# Substitutions in a minibinder against a Burkholderiales DUF1697 protein

The starting design is a helical minibinder of 78 residues that lays its third helix against the target, a DUF1697 domain-containing protein from Burkholderiales. All structures and binding effects here are computed, not measured.

Target sequence: MRYICLLRGINVSGHRKVTMKELLGMCTDLKFRNAVSYLQSGNLVLESTLKAAELESTMEREIADRFGYVDVSVMALTKAGLSAVIDGLPKQWREYDPSRLHFSFLKTAGAQAASTASKDYLPDEYAVGERVVYVHCPNGYGRTKLNNTFVERLTGTQATTRNWNTTHHLLELVAT

Starting binder: GDEEELERLLRRLLRKIKHPGERREFRRMMRRIMRKMRRGDPELDPLVAVDELYENFDFIPKKQYEAMERIVKRHARR

This is the structural model for those sequences.
């Protein structure tokens, strides 16, 4: 099975430092096949016979054992899973500038949103999906209050955020 | 050198930004990149900073990102 694996918490603010060379070496030692990385934020595409949940926990344990990072989470998606996230984008947002869209991937499916109304953050807005929160930032993501920390508070689960271009590049990588 | 080449590229990108708030944020991230080129772990820290910039500024062409990546990786091999 080919997976996209999104790591949460590596290379953040000078903490939990790991090179992509080290991460790919880990994948080789775990006998994952055809592993490739994209950017330093922890995006992997690889092949494994493990099911998604077992893949996640295997990688989390190995990261802890090899690098000492006990607080890194892994979110594994199949091609179909990533396609479903993209297809779940609200219909009204499909006319938006894609470069103003972000995807906050959630560790657990079916997370409940807090009772905070999206309109309180205009012109920025969010929409809660099944295992994702969609974020629209017309004026750019760098100043938004709708950042990864906000999404984690909103949903009560761990999240990691990627922009439109990264998300679609990962879909391309997993399809080849 | 590599630092000067990267700074020139970043300044060209900065000139394309009209909104004052976005320019200020870009300058902040540019300064972070340049600090990491001088004082960070050369195999990692500048790449992380460049990737953060690229992920935050949607107008940056892929070719320009690749140029920044090449400069940073070349710097790390010295």
């Amino acid at each position: 099975m080919r997976y996209i694996c999104l790591l949460r918490g590596i290379n953040v603010s000078g903490h939990r430092k790991v090179t992509m060379k080290e991460l790919l070496g880990m994948c080789t030692d775990l006998k994952f096949r055809n592993a490739v990385s994209y950017l330093q934020s922890g995006n992997l595409v690889l092949e494994s016979t493990l099911k998604a949940a077992e893949l996640e926990s295997t990688m989390e344990r190995e990261i802890a054992d090899r690098f000492g990072y006990v607080d890194v989470s892994v979110m594994a998606l199949t091609k179909a899973g990533l396609s479903a996230v993209i297809d779940g984008l609200p219909k009204q947002w499909r006319e938006y500038d894609p470069s103003r869209l972000h995807f906050s991937f959630l560790k657990t499916a079916g997370a409940q949103a807090a009772s905070t109304a999206s309109k309180d953050y205009l012109p920025d807005e969010y929409a809660v999906g099944e295992r994702v929160v969609y974020v629209h930032c017309p004026n750019g993501y760098g100043r938004t209050k709708l950042n990864n920390t906000f999404v984690e508070r909103l949903t009560g689960t761990q999240a990691t955020t990627r922009n439109w271009n990264t998300t679609h590049h990962l879909l391309e990588l997993v399809a080849t | 050198g590599d630092e000067e080449e990267l700074e020139r590229l970043l300044r060209r990108l900065l000139r394309k930004i009209k909104h004052p708030g976005e320019r200020r944020e870009f300058r902040r991230m540019m300064r972070r990149i340049m600090r990491k080129m001088r004082r960070g772990d050369p195999e990692l820290d500048p790449l992380v900073a460049v990737d953060e910039l690229y992920e935050n500024f949607d107008f940056i062409p892929k070719k320009q990102y690749e140029a920044m990546e090449r400069i940073v990786k070349r710097h790390a091999r010295r």

At one end of binder helix 3, Leu44 rests against target Lys17, Val18 and Thr19, and Asp45 forms a salt bridge with that lysine. Further along, binder Leu47, Val48 and Asp51 gather around target Gln40, while binder Glu55 reaches target Leu39 and Asn163. On the flanks, binder Glu22 pairs with target Arg100, binder Asp58 meets target Ser99, and binder Tyr65 leans on target Leu39.

Each mutant is built on the best design so far, called the parent sequence, and compared with it.

## K62E

Binder Lys62, in helix 4, only grazes target His169. The K62E mutant is predicted to show much stronger binding than the starting design, and it becomes the parent sequence.

Glu62 makes equally light contact with the histidine, and binder Glu22 picks up target Asn139. The contacts hardly explain so large a gain, though a negative charge may suit a site rich in basic residues.

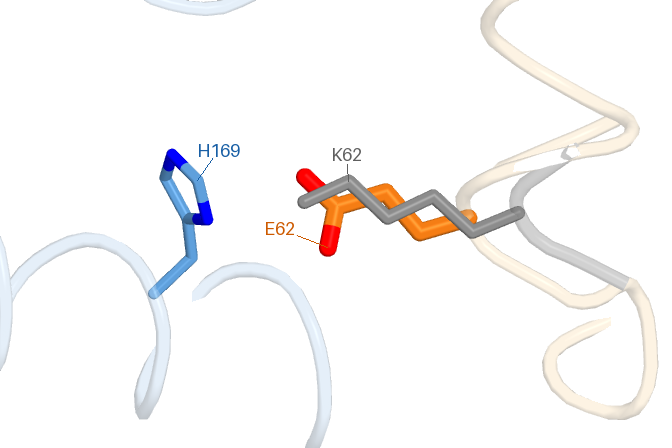
K62E beside target His169, with the old side chain gray, the new one orange and the target residue blue. These views use one predicted model apiece and draw its polar contacts as dashes; the description keeps to bonds found in a majority of the models.

## E25Y/D45Q/D51H/D58Y

In the parent sequence, Glu25 touches target Gly142, Asp45 pairs with target Lys17, Asp51 hydrogen-bonds to the backbone of target Gln40, and Asp58 bonds to target Asn163 and Asn165. This variant is modelled as a far weaker binder and is dropped.

No reliable bound arrangement emerges. Removing four acidic groups while adding bulky rings could be too disruptive, but no single substitution can be blamed.

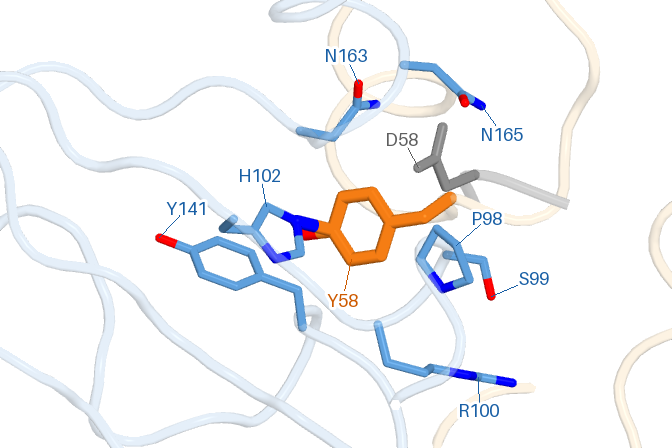
D58Y with target Pro98, Ser99, Arg100, His102, Tyr141, Asn163 and Asn165.

## I60L

Binder Ile60 lies in the loop after helix 3, just brushing target Asn165. I60L registers as a regression in predicted binding, so isoleucine stays.

Leu60 keeps that marginal contact, but binder Asp58 loses its hydrogen bond to the backbone of target Asn165. Moving the side-chain branch point may alter how the loop sits.

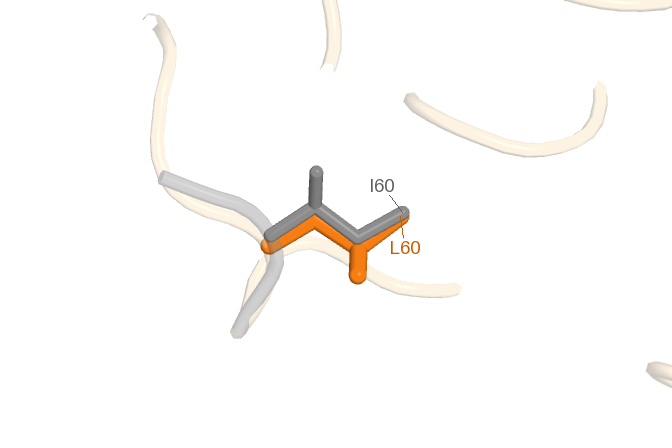
I60L, with no target residue close enough to draw.

## G21Y

Binder Gly21, in helix 2, has no consistent contact with the target. In terms of computed binding, G21Y is a large step backward and is not kept.

Tyrosine finds no steady partner either, and the binder shifts on the target. The original placement may depend on glycine's small size or backbone freedom.

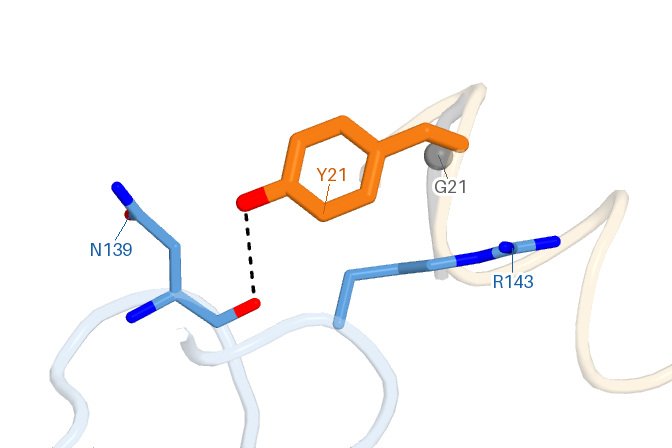
G21Y with target Asn139 and Arg143.

## L44F

Binder Leu44 sits early in helix 3, against target Lys17, Val18 and Thr19. Here L44F sharply lowers predicted binding, and the parent sequence stands.

Phe44 makes no lasting target contact. The neighboring salt bridge from binder Asp45 disappears, as does a hydrogen bond from binder Asp58, and binder His19 replaces Glu22 against target Asn139. Hydrophobicity alone seems insufficient, perhaps because a rigid ring cannot fit where leucine does.

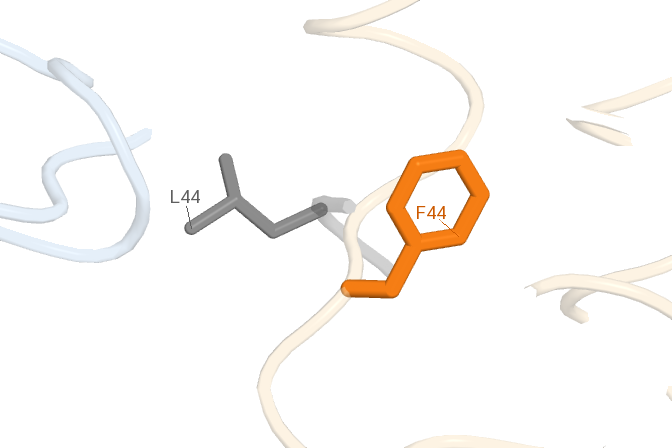
L44F, with the old binder laid onto the new pose and no target residue near enough to draw.

## D51V

Midway along helix 3, binder Asp51 contacts target Leu39 and Gln40 and hydrogen-bonds to the latter's backbone. It would seem that D51V leaves predicted affinity lower, so aspartate is retained.

Val51 still touches target Gln40 but loses the hydrogen bond and the leucine contact. Binder Glu22, Val48 and Asp58 also lose interactions. The likely problem is that valine has no polar group to offer the target backbone.

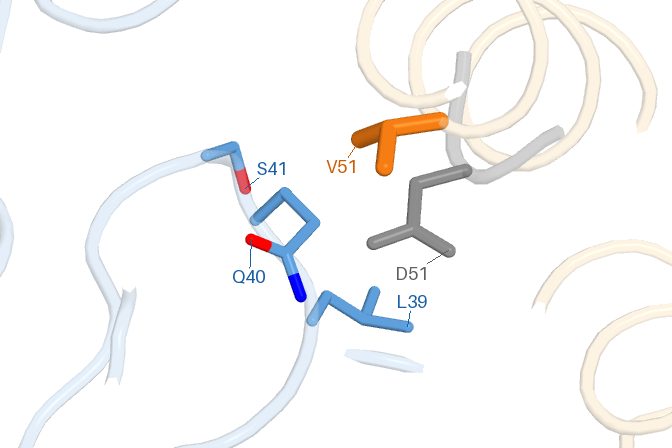
D51V with target Leu39, Gln40 and Ser41.

## D58G

From its loop, binder Asp58 touches target Ser99 and hydrogen-bonds to target Asn163 and Asn165. The D58G mutant is expected to bind much more strongly, and the parent sequence becomes D58G/K62E.

Gly58 keeps only the bond from its own backbone to target Asn165. However, binder Glu55 now meets target Arg162 and Thr166, and binder Glu22 reaches target Gly140. Glycine may let the loop and adjoining helix settle more comfortably. Aspartate's hydrogen bonds may also have failed to repay the cost of stripping water from its charge.

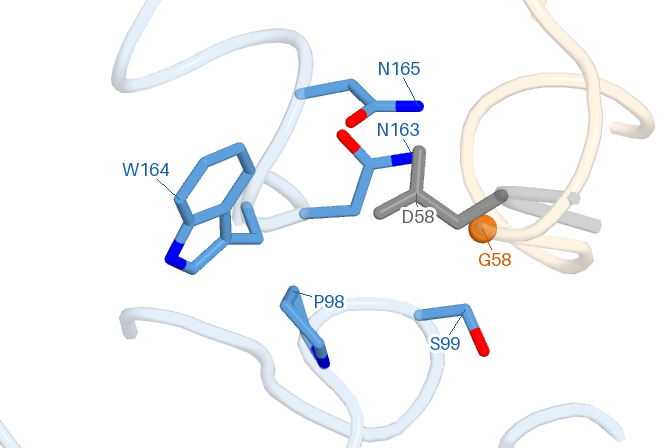
D58G with target Pro98, Ser99, Asn163, Trp164 and Asn165.

## E22S/E25D/L44V/E62G

In this parent sequence, Glu22 pairs with target Arg100, and Glu25 skims target Gly142 and Arg143. Binder Leu44 lies against target Asn11, Lys17 and Val18, while binder Glu62 now hydrogen-bonds to target His169. The mutant is a far weaker binder by prediction and is discarded.

The binder shifts, with Ser22 bonding to the backbone of target Asn139 and Asp25 forming a salt bridge to target Arg143. The links to target Arg100 and His169 are gone, and binder Val44 scarcely reaches the surface. These losses probably outweigh the new bonds, though their effects cannot be separated.

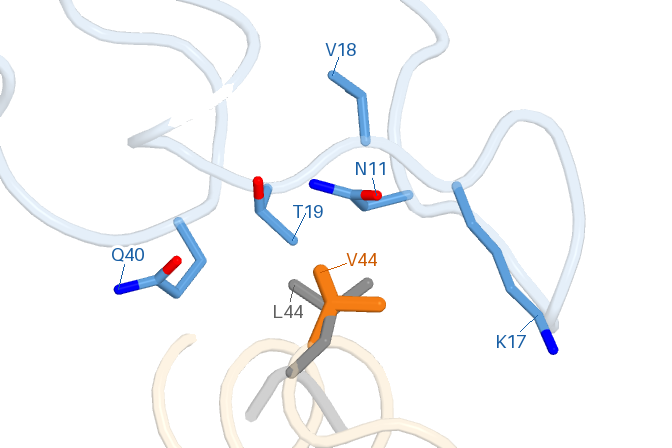
L44V with target Asn11, Lys17, Val18, Thr19 and Gln40.

## Y54R

Binder Tyr54, in helix 3, rests on target Leu39 and bonds through its backbone to target Asn163. Y54R comes out as a severe regression in computed binding, so tyrosine stays.

The mutant cannot be placed on the target with confidence. A flexible, charged side chain is plausibly a poor replacement for an aromatic ring beside leucine.

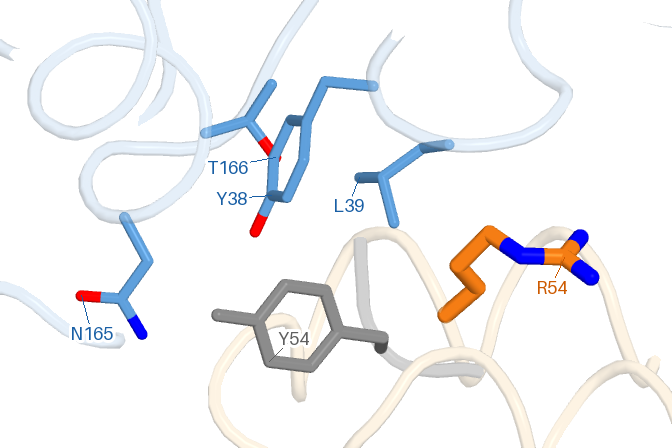
Y54R with target Tyr38, Leu39, Asn165 and Thr166.

## G1S

Gly1, at the binder's N-terminus, has no regular target partner. For predicted binding, G1S is neither a gain nor a loss, and the parent sequence is unchanged.

Ser1 also stays out of the interface. Binder Glu22 loses touch with target Asn139, apparently at little cost.

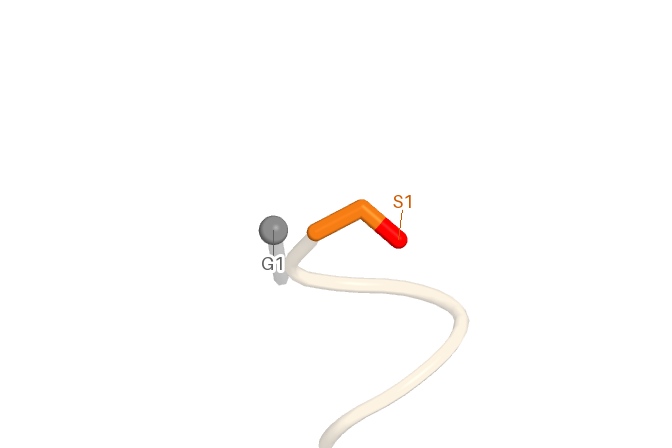
G1S, with no target residue within drawing distance.

## E25Q

Binder Glu25, in helix 2, lightly touches target Gly142 and Arg143. Here E25Q keeps modelled binding about steady and is not adopted.

Gln25 sits more firmly against target Gly142, while binder Glu22 loses contact with target Asn139 and Gly140. The charge at position 25 appears dispensable despite the nearby arginine.

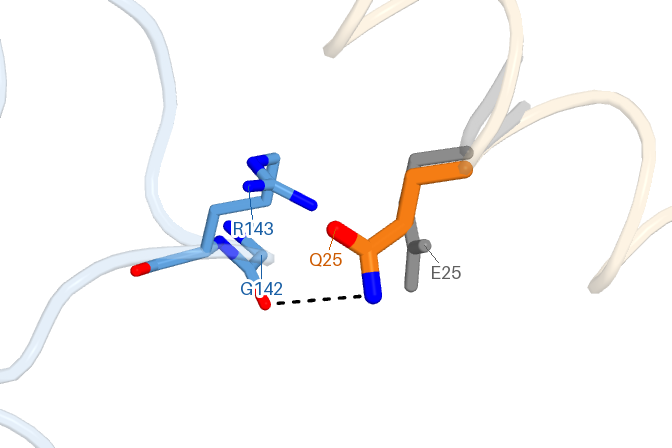
E25Q with target Gly142 and Arg143.

## E22K

Also in helix 2, binder Glu22 forms a salt bridge with target Arg100 and touches target Asn139 and Gly140. E22K would seem to leave predicted affinity far lower, so glutamate remains.

Lys22 retains only the asparagine contact. Replacing an attractive charge pair with two positive groups is the likely cause.

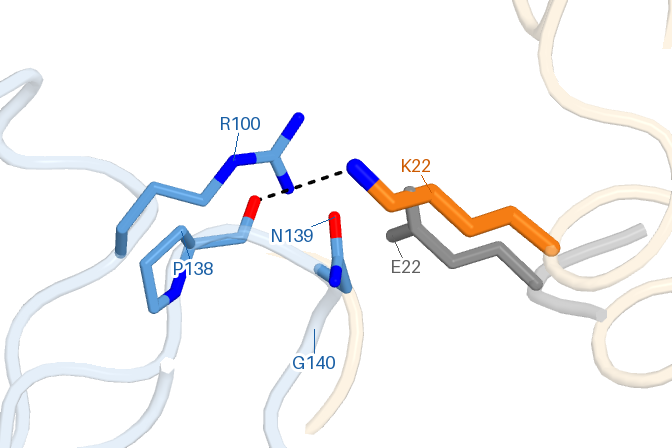
E22K with target Arg100, Pro138, Asn139 and Gly140.

## N56F

Late in helix 3, binder Asn56 hydrogen-bonds to the backbone of target Gly142. The N56F mutant is expected to bind on par with the parent sequence and is not carried forward.

Phe56 gives up that bond and lies against target Tyr141 and Gly142. The new packing appears to offset the lost polar interaction.

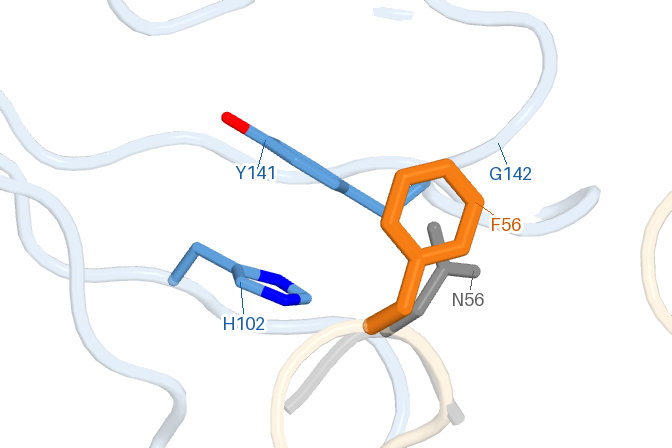
N56F with target His102, Tyr141 and Gly142.

## L44D

Binder Leu44 nestles against target Asn11, Lys17 and Val18. The L44D variant is computed to be a weaker binder, and leucine is kept.

Asp44 finds no stable partner, even with a lysine nearby. The backbone of binder Glu43 gains a hydrogen bond to target Lys17, but binder Asp45 loses its salt bridge. As with L44F, this suggests that leucine's fit helps position its neighbor.

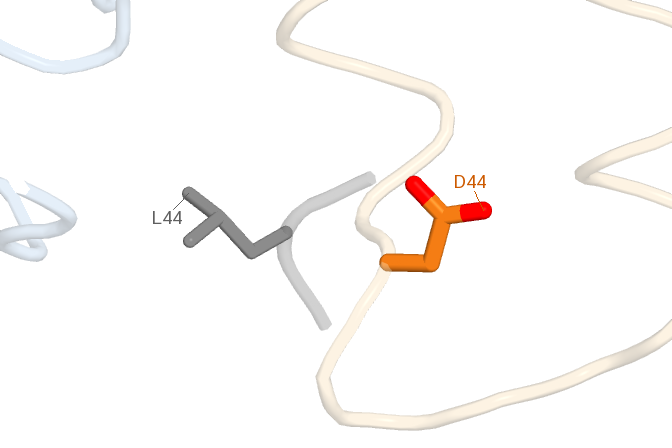
L44D, with the old binder laid onto the new pose and no target residue close enough to show.

## D45Q/E52M/Y54F/G58A

Binder Asp45 pairs with target Lys17, and binder Glu52 grazes target Asn11. Binder Tyr54 contacts target Leu39 and Asn163, while binder Gly58 bonds to target Asn165. The combination marks a large regression in predicted binding and is set aside.

Gln45 loses the salt bridge, and Met52 has no steady contact. Phe54 and Ala58 preserve their predecessors' interactions, with alanine also touching target Ser99, but binder Glu55 loses target Leu39 and Arg162. The missing charge pair or the added methyl group in the loop could contribute, although neither is tested alone.

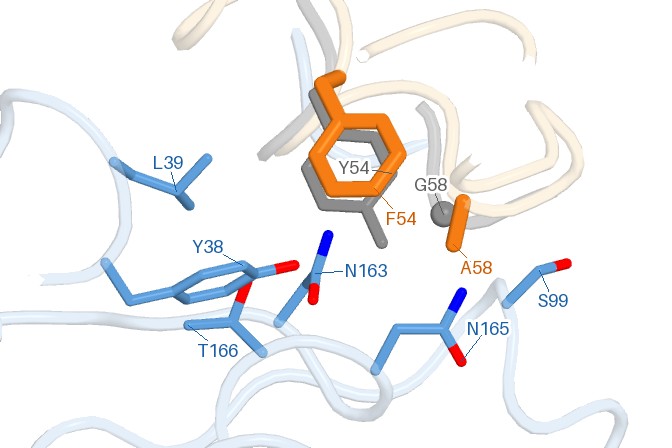
Y54F/G58A with target Tyr38, Leu39, Ser99, Asn163, Asn165 and Thr166.

## D45E

Binder Asp45 supplies the helix 3 salt bridge to target Lys17. In terms of modelled binding, D45E is roughly neutral, and the parent sequence stays.

Glu45 preserves the bridge, while binder Glu22 slips away from target Asn139. The flexible lysine can presumably accommodate either length of acid.

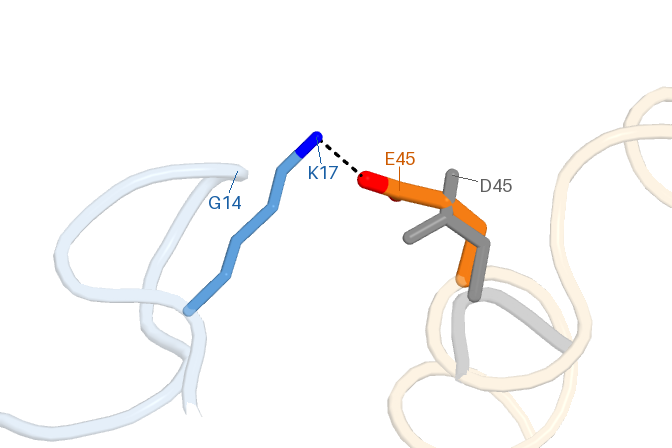
D45E with target Gly14 and Lys17.

## G1S/R32K/P46V/N56I

Binder Gly1, Arg32 in helix 2 and Pro46 in helix 3 make no sustained target contact, whereas binder Asn56 bonds to the backbone of target Gly142. Here the substitutions together raise predicted binding, and all four are kept.

Ile56 lies against target Tyr141 and Gly142, the other three remain outside the interface, and binder Glu22 loses target Asn139 and Gly140. Isoleucine packing is a tempting explanation, but phenylalanine touches the same residues without a gain. G1S alone is neutral, and R32K or P46V could act through the binder's own fold, so the credit belongs to the set.

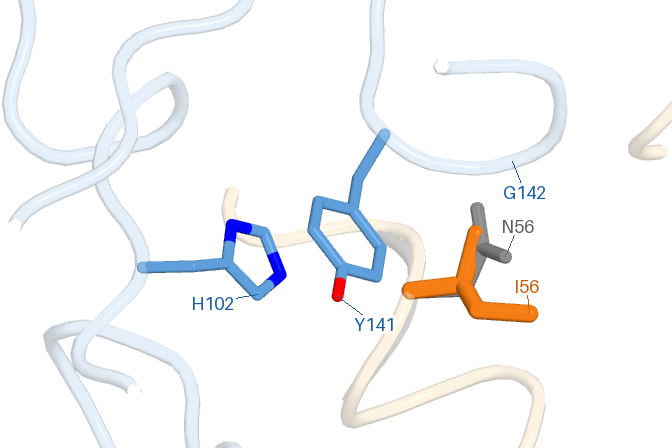
N56I with target His102, Tyr141 and Gly142.

## The final design and what the target wants

The best design overall is G1S/R32K/P46V/N56I/D58G/K62E. It is predicted to bind far better than the start, with a confidently modelled interface.

Final binder: SDEEELERLLRRLLRKIKHPGERREFRRMMRKIMRKMRRGDPELDVLVAVDELYEIFGFIPEKQYEAMERIVKRHARR

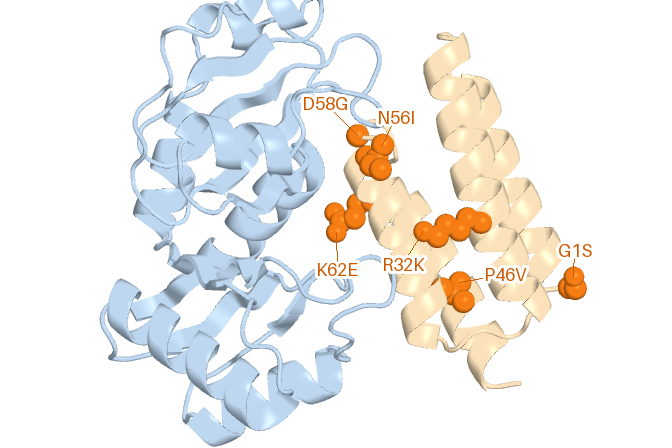
The whole final complex, with the target pale blue, the binder pale orange and the side chains that differ from the start as orange spheres.

The predictions favor an interface carried by binder helix 3. They prefer leucine at position 44 over phenylalanine or aspartate, and accept either acid at 45 opposite target Lys17. They favor aspartate over valine at 51 for the backbone of target Gln40, and tyrosine over arginine at 54 beside target Leu39. Position 56 accepts a hydrophobic side chain against target Tyr141. Binder Leu47, Val48, Glu55 and Tyr65 also line the interface, but no mutant tests them.

Around that helix, the predictions favor glutamate at binder position 22 for target Arg100 and at 62 near target His169, with lysine much poorer at both. They also favor binder Gly21, Gly58 and Ile60, which seem to matter through shape or backbone placement. The changes to avoid are bulk at 21, positive charge at 22, 54 or 62, and anything that unseats binder Leu44 and its neighboring salt bridge.